The target is a DUF6189 family protein from Actinomycetes.

Target sequence: MEIRELAELTGRVIDRVVPRLEARGSAARYAESIRGANRAGEWQIALESLVGVLADEGIAVTADDHRDLTRLFDHFARSRSADVRSRAELGRSDLDKVVVS

Starting antibody Fv, numbered sequentially along each chain: VH: DVQLQESGPSLVKPSQTLSLTCSVTGDSITLGVWSWIRKFPGNRLEYMGYVNYQGDTVYNPSLKSRISITRDTSKNQYYLDLNSVTTEDTATYYCANLADGYWGQGTLVTVSA VL: DIVLTQSPATLSVTPGNSVSLSCRASQSVRQFLHWYQQKSHESPRLLIKYASRLASGIPSRFRGRGRGTRFRLSINSVETEDFGMYFCQQDHGLHRTFGGGTKLEIK

All structures and changes in binding here are predictions, not measurements.

With heavy Y53Q/light F32E in place, the target is predicted to be engaged less well than by the starting sequence. Heavy Y53 in CDR-H2 rests against target V84, a contact glutamine loses. Light F32 in CDR-L1 lies against target E48, R87 and L90. Glutamate gives up that broad surface and puts a negative charge near E48, which plausibly repels it.

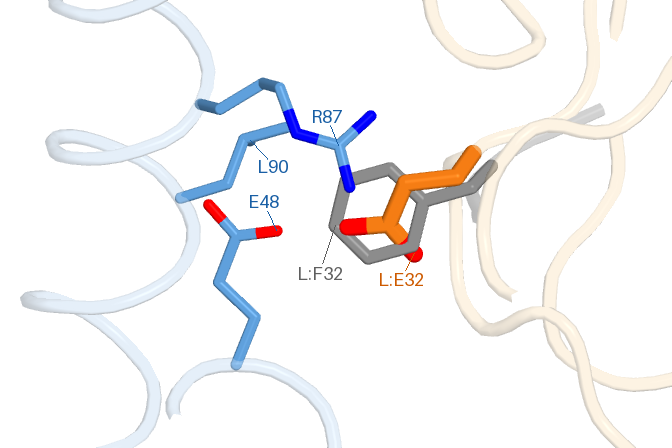
Light F32E beside target E48, R87 and L90, with the old side chain gray, the new one orange and target residues blue. Here and below, any dashes link polar atoms that lie close in one sampled model; the text follows the consensus of the predictions, so the two can differ.

The short version for heavy V58K/light K49H: likely much worse binding. Heavy V58 only grazes target E42, while light K49, a framework residue, forms a salt bridge with target D83. Histidine is shorter and mostly uncharged, so it may not sustain that bridge, but the variant has no reliable pose to check.

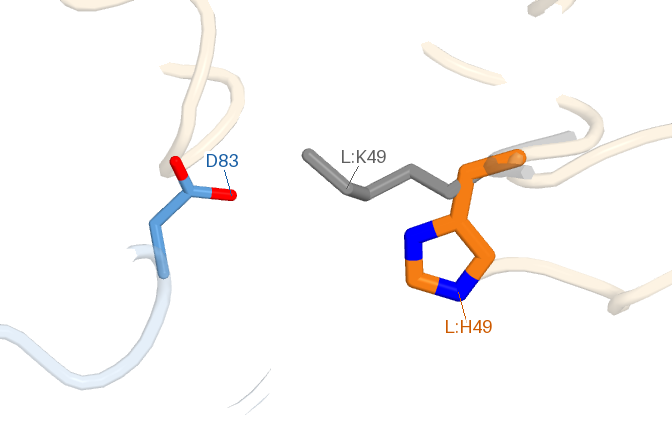
Light K49H near target D83, with the variant laid onto the earlier design's pose.

Once light R30Y/D91N is made, the binder is expected to grip the target far more loosely. Light R30 in CDR-L1 pairs with target D94, and light D91 in CDR-L3 with target R87. The variant's placement is uncertain, but both replacements are neutral, so lost salt bridges are a reasonable explanation.

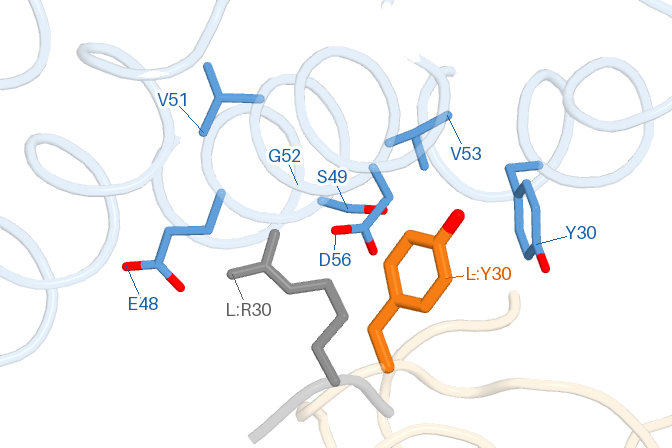
Light R30Y with nearby target residues, including E48, G52 and D56.

Light F32Y/H92L leaves the binder about equally good in the prediction. Tyrosine keeps the ring contacts with target E48, R87 and L90. Light H92 sits against target S49, whereas leucine only brushes I45 and S49. Light R30 also gains a salt bridge to target D56, with no net benefit.

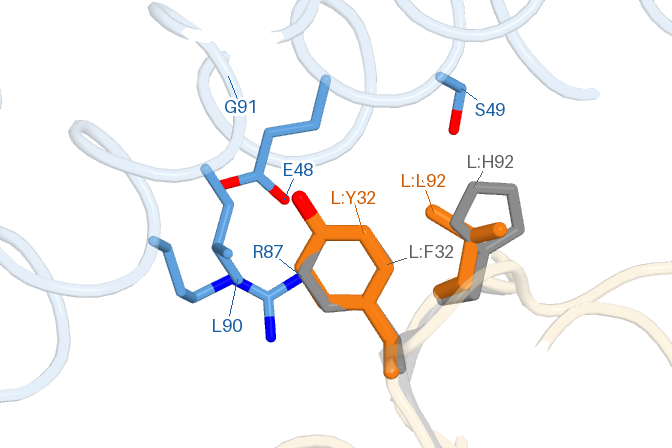
Light F32Y/H92L among target E48, S49, R87 and L90.

The predicted effect of heavy N52V/light K49N on binding is detrimental. Valine still touches target E42 but cannot make the hydrogen bond of heavy N52, and asparagine at light 49 loses the salt bridge to target D83. New contacts elsewhere, including a bridge from light R96 to target E42, apparently do not compensate.

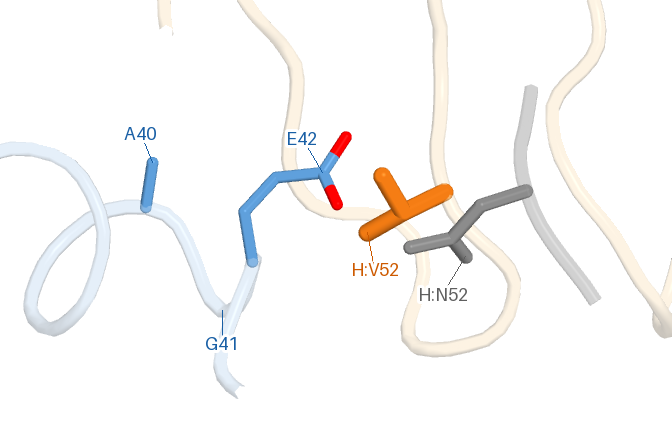
Heavy N52V beside target A40, G41 and E42.

Following heavy D56R/light D91Q, the binder is predicted to bind much less tightly. Heavy D56 skims target A40 and G41, and arginine there adds bulk and reverses the charge. Glutamine at light 91 removes the charge that pairs with target R87. Without a dependable pose, either could be responsible.

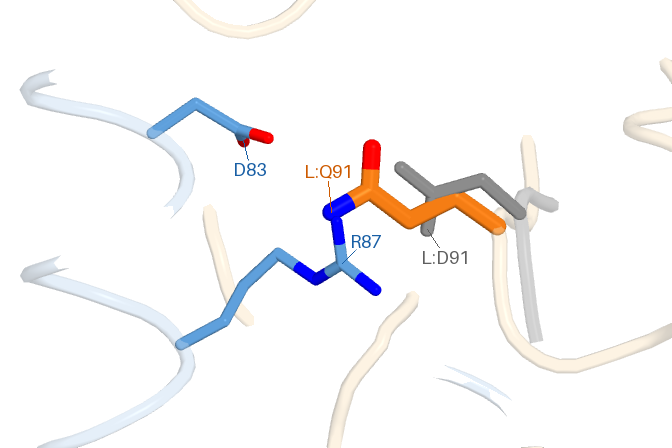
Light D91Q near target D83 and R87.

With heavy Y50P/light R96P in place, modelled engagement is far poorer than in the parent sequence. Heavy Y50 both leans on target E42 and hydrogen-bonds to it, while light R96 has no consistent contact. No convincing complex emerges. Proline cannot donate that hydrogen bond, and either proline could distort the backbone.

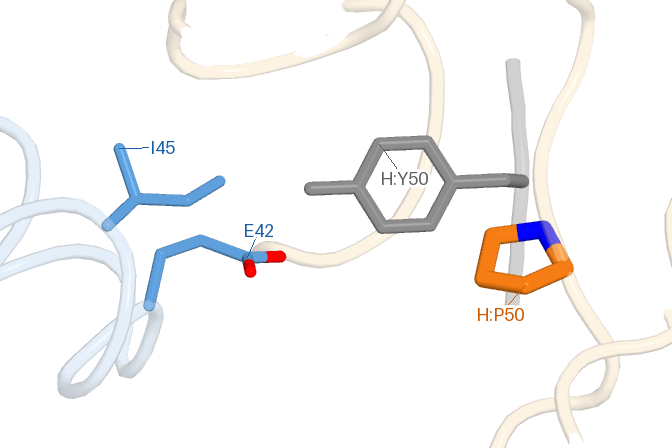
Heavy Y50P near target E42 and I45.

The short version for heavy Q54W/light Y50E: binding is likely much worse. Heavy Q54 in CDR-H2 touches target W43. Light Y50 in CDR-L2 hydrogen-bonds to target D83 and covers R87 and L90. The variant cannot be placed reliably, but glutamate would trade a ring for a negative charge near D83, and tryptophan adds considerable bulk.

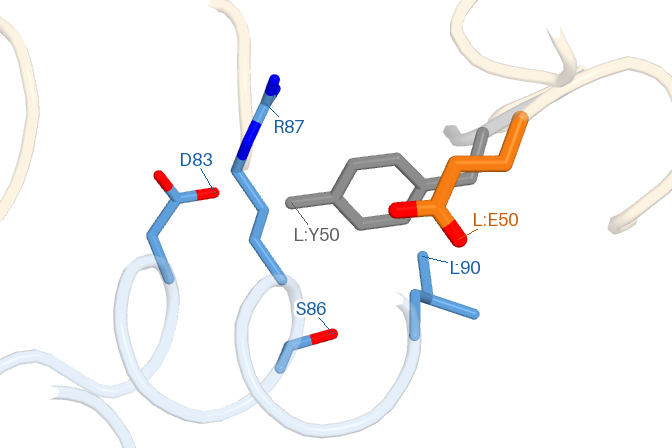
Light Y50E among target D83, S86, R87 and L90.

Once light Q31D/R53T is made, the predicted grip is far looser. Light Q31 lies against target L90, a poor neighbor for a charged aspartate. Light R53 forms a salt bridge with target E89 that threonine cannot make. Both explanations are inferred from the parent sequence, since the new pose is unresolved.

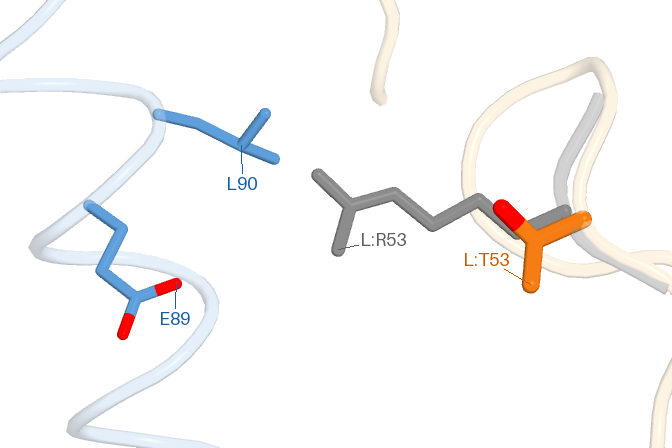
Light R53T near target E89 and L90.

Heavy V58L/light Y50R leaves a much weaker binder by prediction, again without a trustworthy pose. The heavy substitution is a modest enlargement at the interface's edge. Arginine at light 50 removes the ring and could bring a positive charge against target R87. With the glutamate result, this suggests the site prefers a ring to either charge.

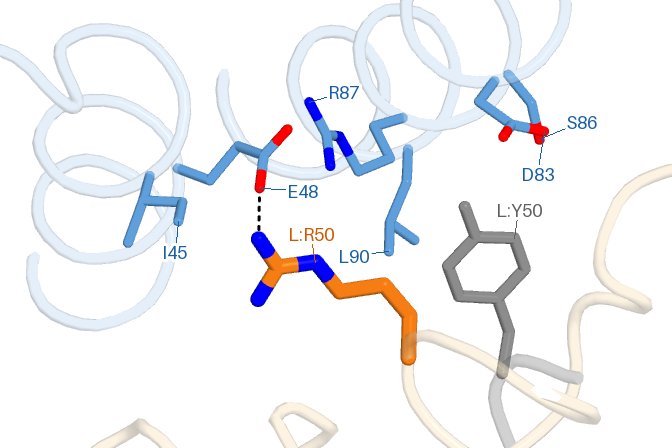
Light Y50R with nearby target residues, including D83, R87 and L90.

The computed effect of heavy Q54W/light Y50F is favorable, and this becomes the parent sequence. Tryptophan keeps the contact with target W43 and extends to I3, covering more hydrophobic surface. Phenylalanine loses the hydrogen bond to target D83 but lies against S86, R87 and L90. This variant differs from heavy Q54W/light Y50E only at light 50, which ties that earlier loss to having glutamate in place of a ring.

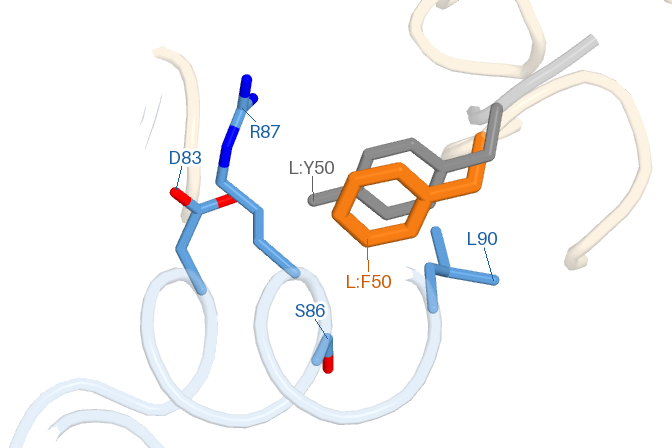
Light Y50F among target D83, S86, R87 and L90.

Following heavy Y53S/light H92Y, the binder is expected to bind more tightly, and both substitutions carry forward. Heavy Y53 by now only grazes target L6 and W43, so serine, which makes no stable contact, sacrifices little. Tyrosine at light 92 touches target E48 as well as S49. The larger ring may help, though this trial cannot separate the two substitutions.

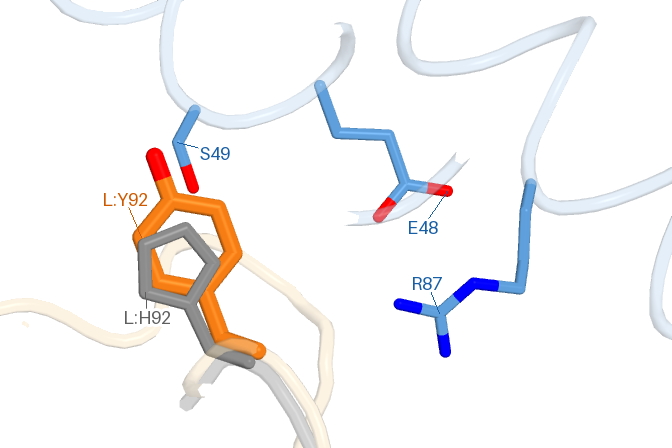
Light H92Y beside target E48, S49 and R87.

With light F32Y/G93V in place, the target is predicted to be engaged far less well than by the parent sequence. Tyrosine keeps the contacts with target E48, R87 and L90. Light G93 hardly reaches target I45, while valine meets target Y30, and new hydrogen bonds appear nearby. These contacts do not explain the loss. Since light F32Y was tolerated in an earlier pairing, a branched valine straining CDR-L3 is one possibility.

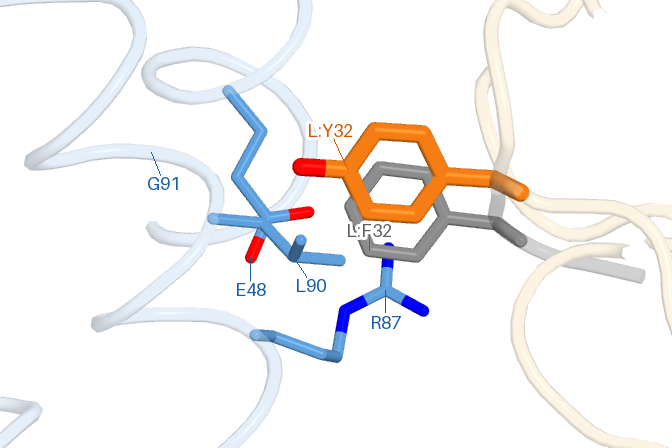
Light F32Y beside target E48, R87 and L90.

The short version for heavy L31I/D56N: likely better binding, giving a new parent sequence. Isoleucine in CDR-H1 adds target S81 to the existing R80 contact. Asparagine at heavy 56 donates a hydrogen bond to the backbone of target G41, which aspartate's side chain cannot do, and removes a negative charge near target E42. Heavy N52 also bonds to that backbone, and heavy W54 trades target I3 for Q44. Either substitution could supply the gain.

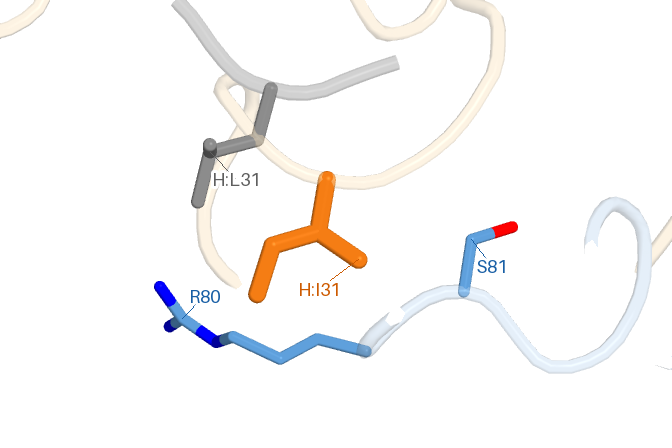
Heavy L31I beside target R80 and S81.

Once light G93Q/R96W is made, the binder is predicted to grip about as tightly as the parent sequence, which is retained. Glutamine gains a hydrogen bond to target S33. Tryptophan gives up the salt bridge that light R96 now makes with target E42 and settles against I45. The gains and losses may simply cancel.

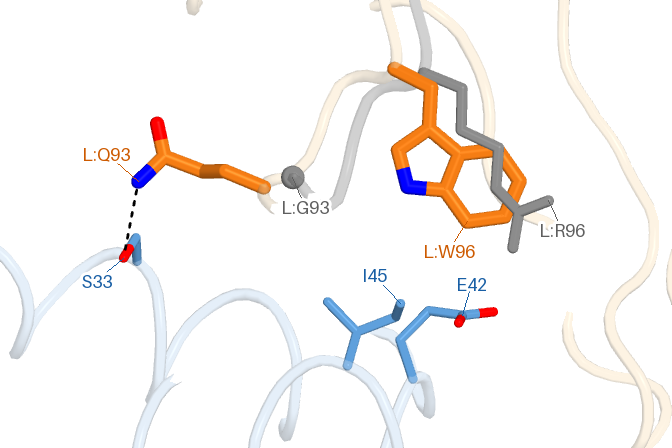
Light G93Q/R96W near target S33, E42 and I45.

Light F50Y/G93S leaves an equally good binder in the model, so the parent sequence stays. Tyrosine restores the hydrogen bond to target D83 and keeps the ring contacts, while serine, like glycine, only skims target I45. The hydroxyl at light 50 therefore seems optional, which hints that heavy W54 drove the gain from heavy Q54W/light Y50F.

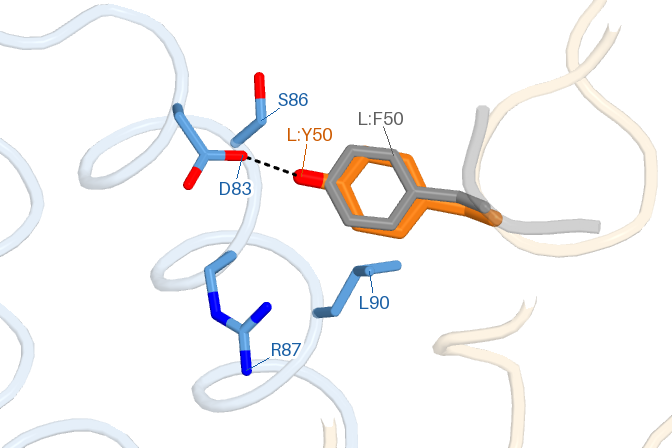
Light F50Y among target D83, S86, R87 and L90.

The predicted effect of light Y92R/R96N is detrimental. The contact with target S49 and the salt bridge to target E42 both disappear, and neither new side chain finds a lasting partner. Unlike tryptophan at light 96, asparagine offers nothing in exchange. Heavy W54 also slips off target Q44 and F76 toward I3, and heavy N56 loses its bond to target G41.

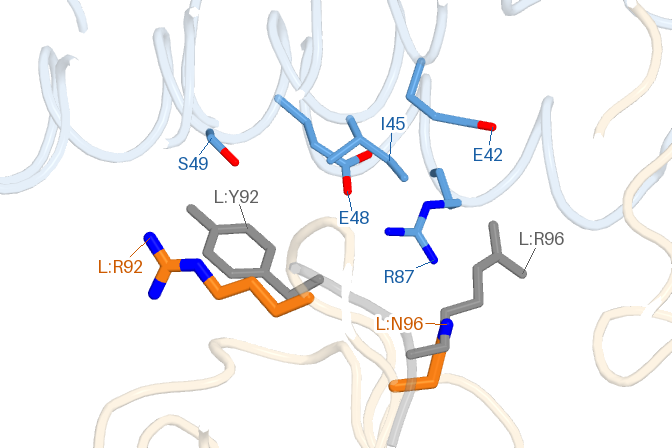
Light Y92R/R96N near target E42, I45, E48, S49 and R87.

Following heavy N52T/light D91Y, the binder is expected to bind far less tightly. Threonine loses the hydrogen bonds to target G41 and E42. Tyrosine keeps the backbone hydrogen bond to target R87 but not the salt bridge, and the bridge from light K49 to target D83 goes too. Relieving the like-charge contact between light D91 and target D83 apparently cannot offset these losses.

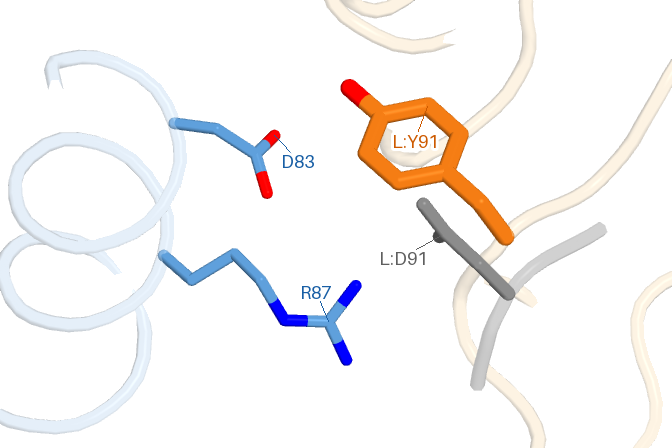
Light D91Y near target D83 and R87.

The best design overall carries heavy L31I/Y53S/Q54W/D56N and light Y50F/H92Y. It is predicted to bind far better than the starting sequence, with a confidently modelled interface.

Final sequence: VH: DVQLQESGPSLVKPSQTLSLTCSVTGDSITIGVWSWIRKFPGNRLEYMGYVNSWGNTVYNPSLKSRISITRDTSKNQYYLDLNSVTTEDTATYYCANLADGYWGQGTLVTVSA VL: DIVLTQSPATLSVTPGNSVSLSCRASQSVRQFLHWYQQKSHESPRLLIKFASRLASGIPSRFRGRGRGTRFRLSINSVETEDFGMYFCQQDYGLHRTFGGGTKLEIK

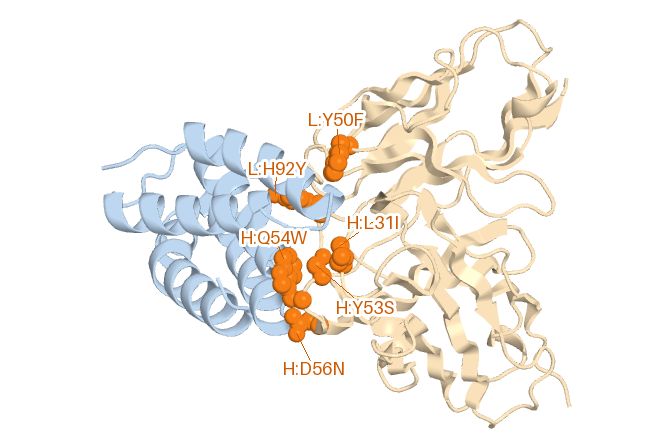
The final complex, with the target pale blue, the binder pale orange and side chains that differ from the start as orange spheres.

The predictions favor aromatic rings at light 32 and 50 against target R87 and L90, with or without a hydroxyl, and tryptophan at heavy 54 against target L6, W43, Q44 and F76. Around target G41 and E42, they favor hydrogen-bond donors: heavy Y50, N52 and N56. Light Y92 and heavy I31 appear to add useful contact at target S49 and R80/S81, respectively.

They also favor keeping complementary charges: light D91 for target R87, light K49 for D83, light R53 for E89, and light R30 for D56 and D94. Light 96 appears to accept either arginine for target E42 or tryptophan for I45.

Avoid charges at light 50, glutamate at light 32, valine at light 93, the proline pair at heavy 50 and light 96, and replacing light D91 or heavy N52. Substitutions were all tried in pairs, so most of these single-position preferences remain inferences.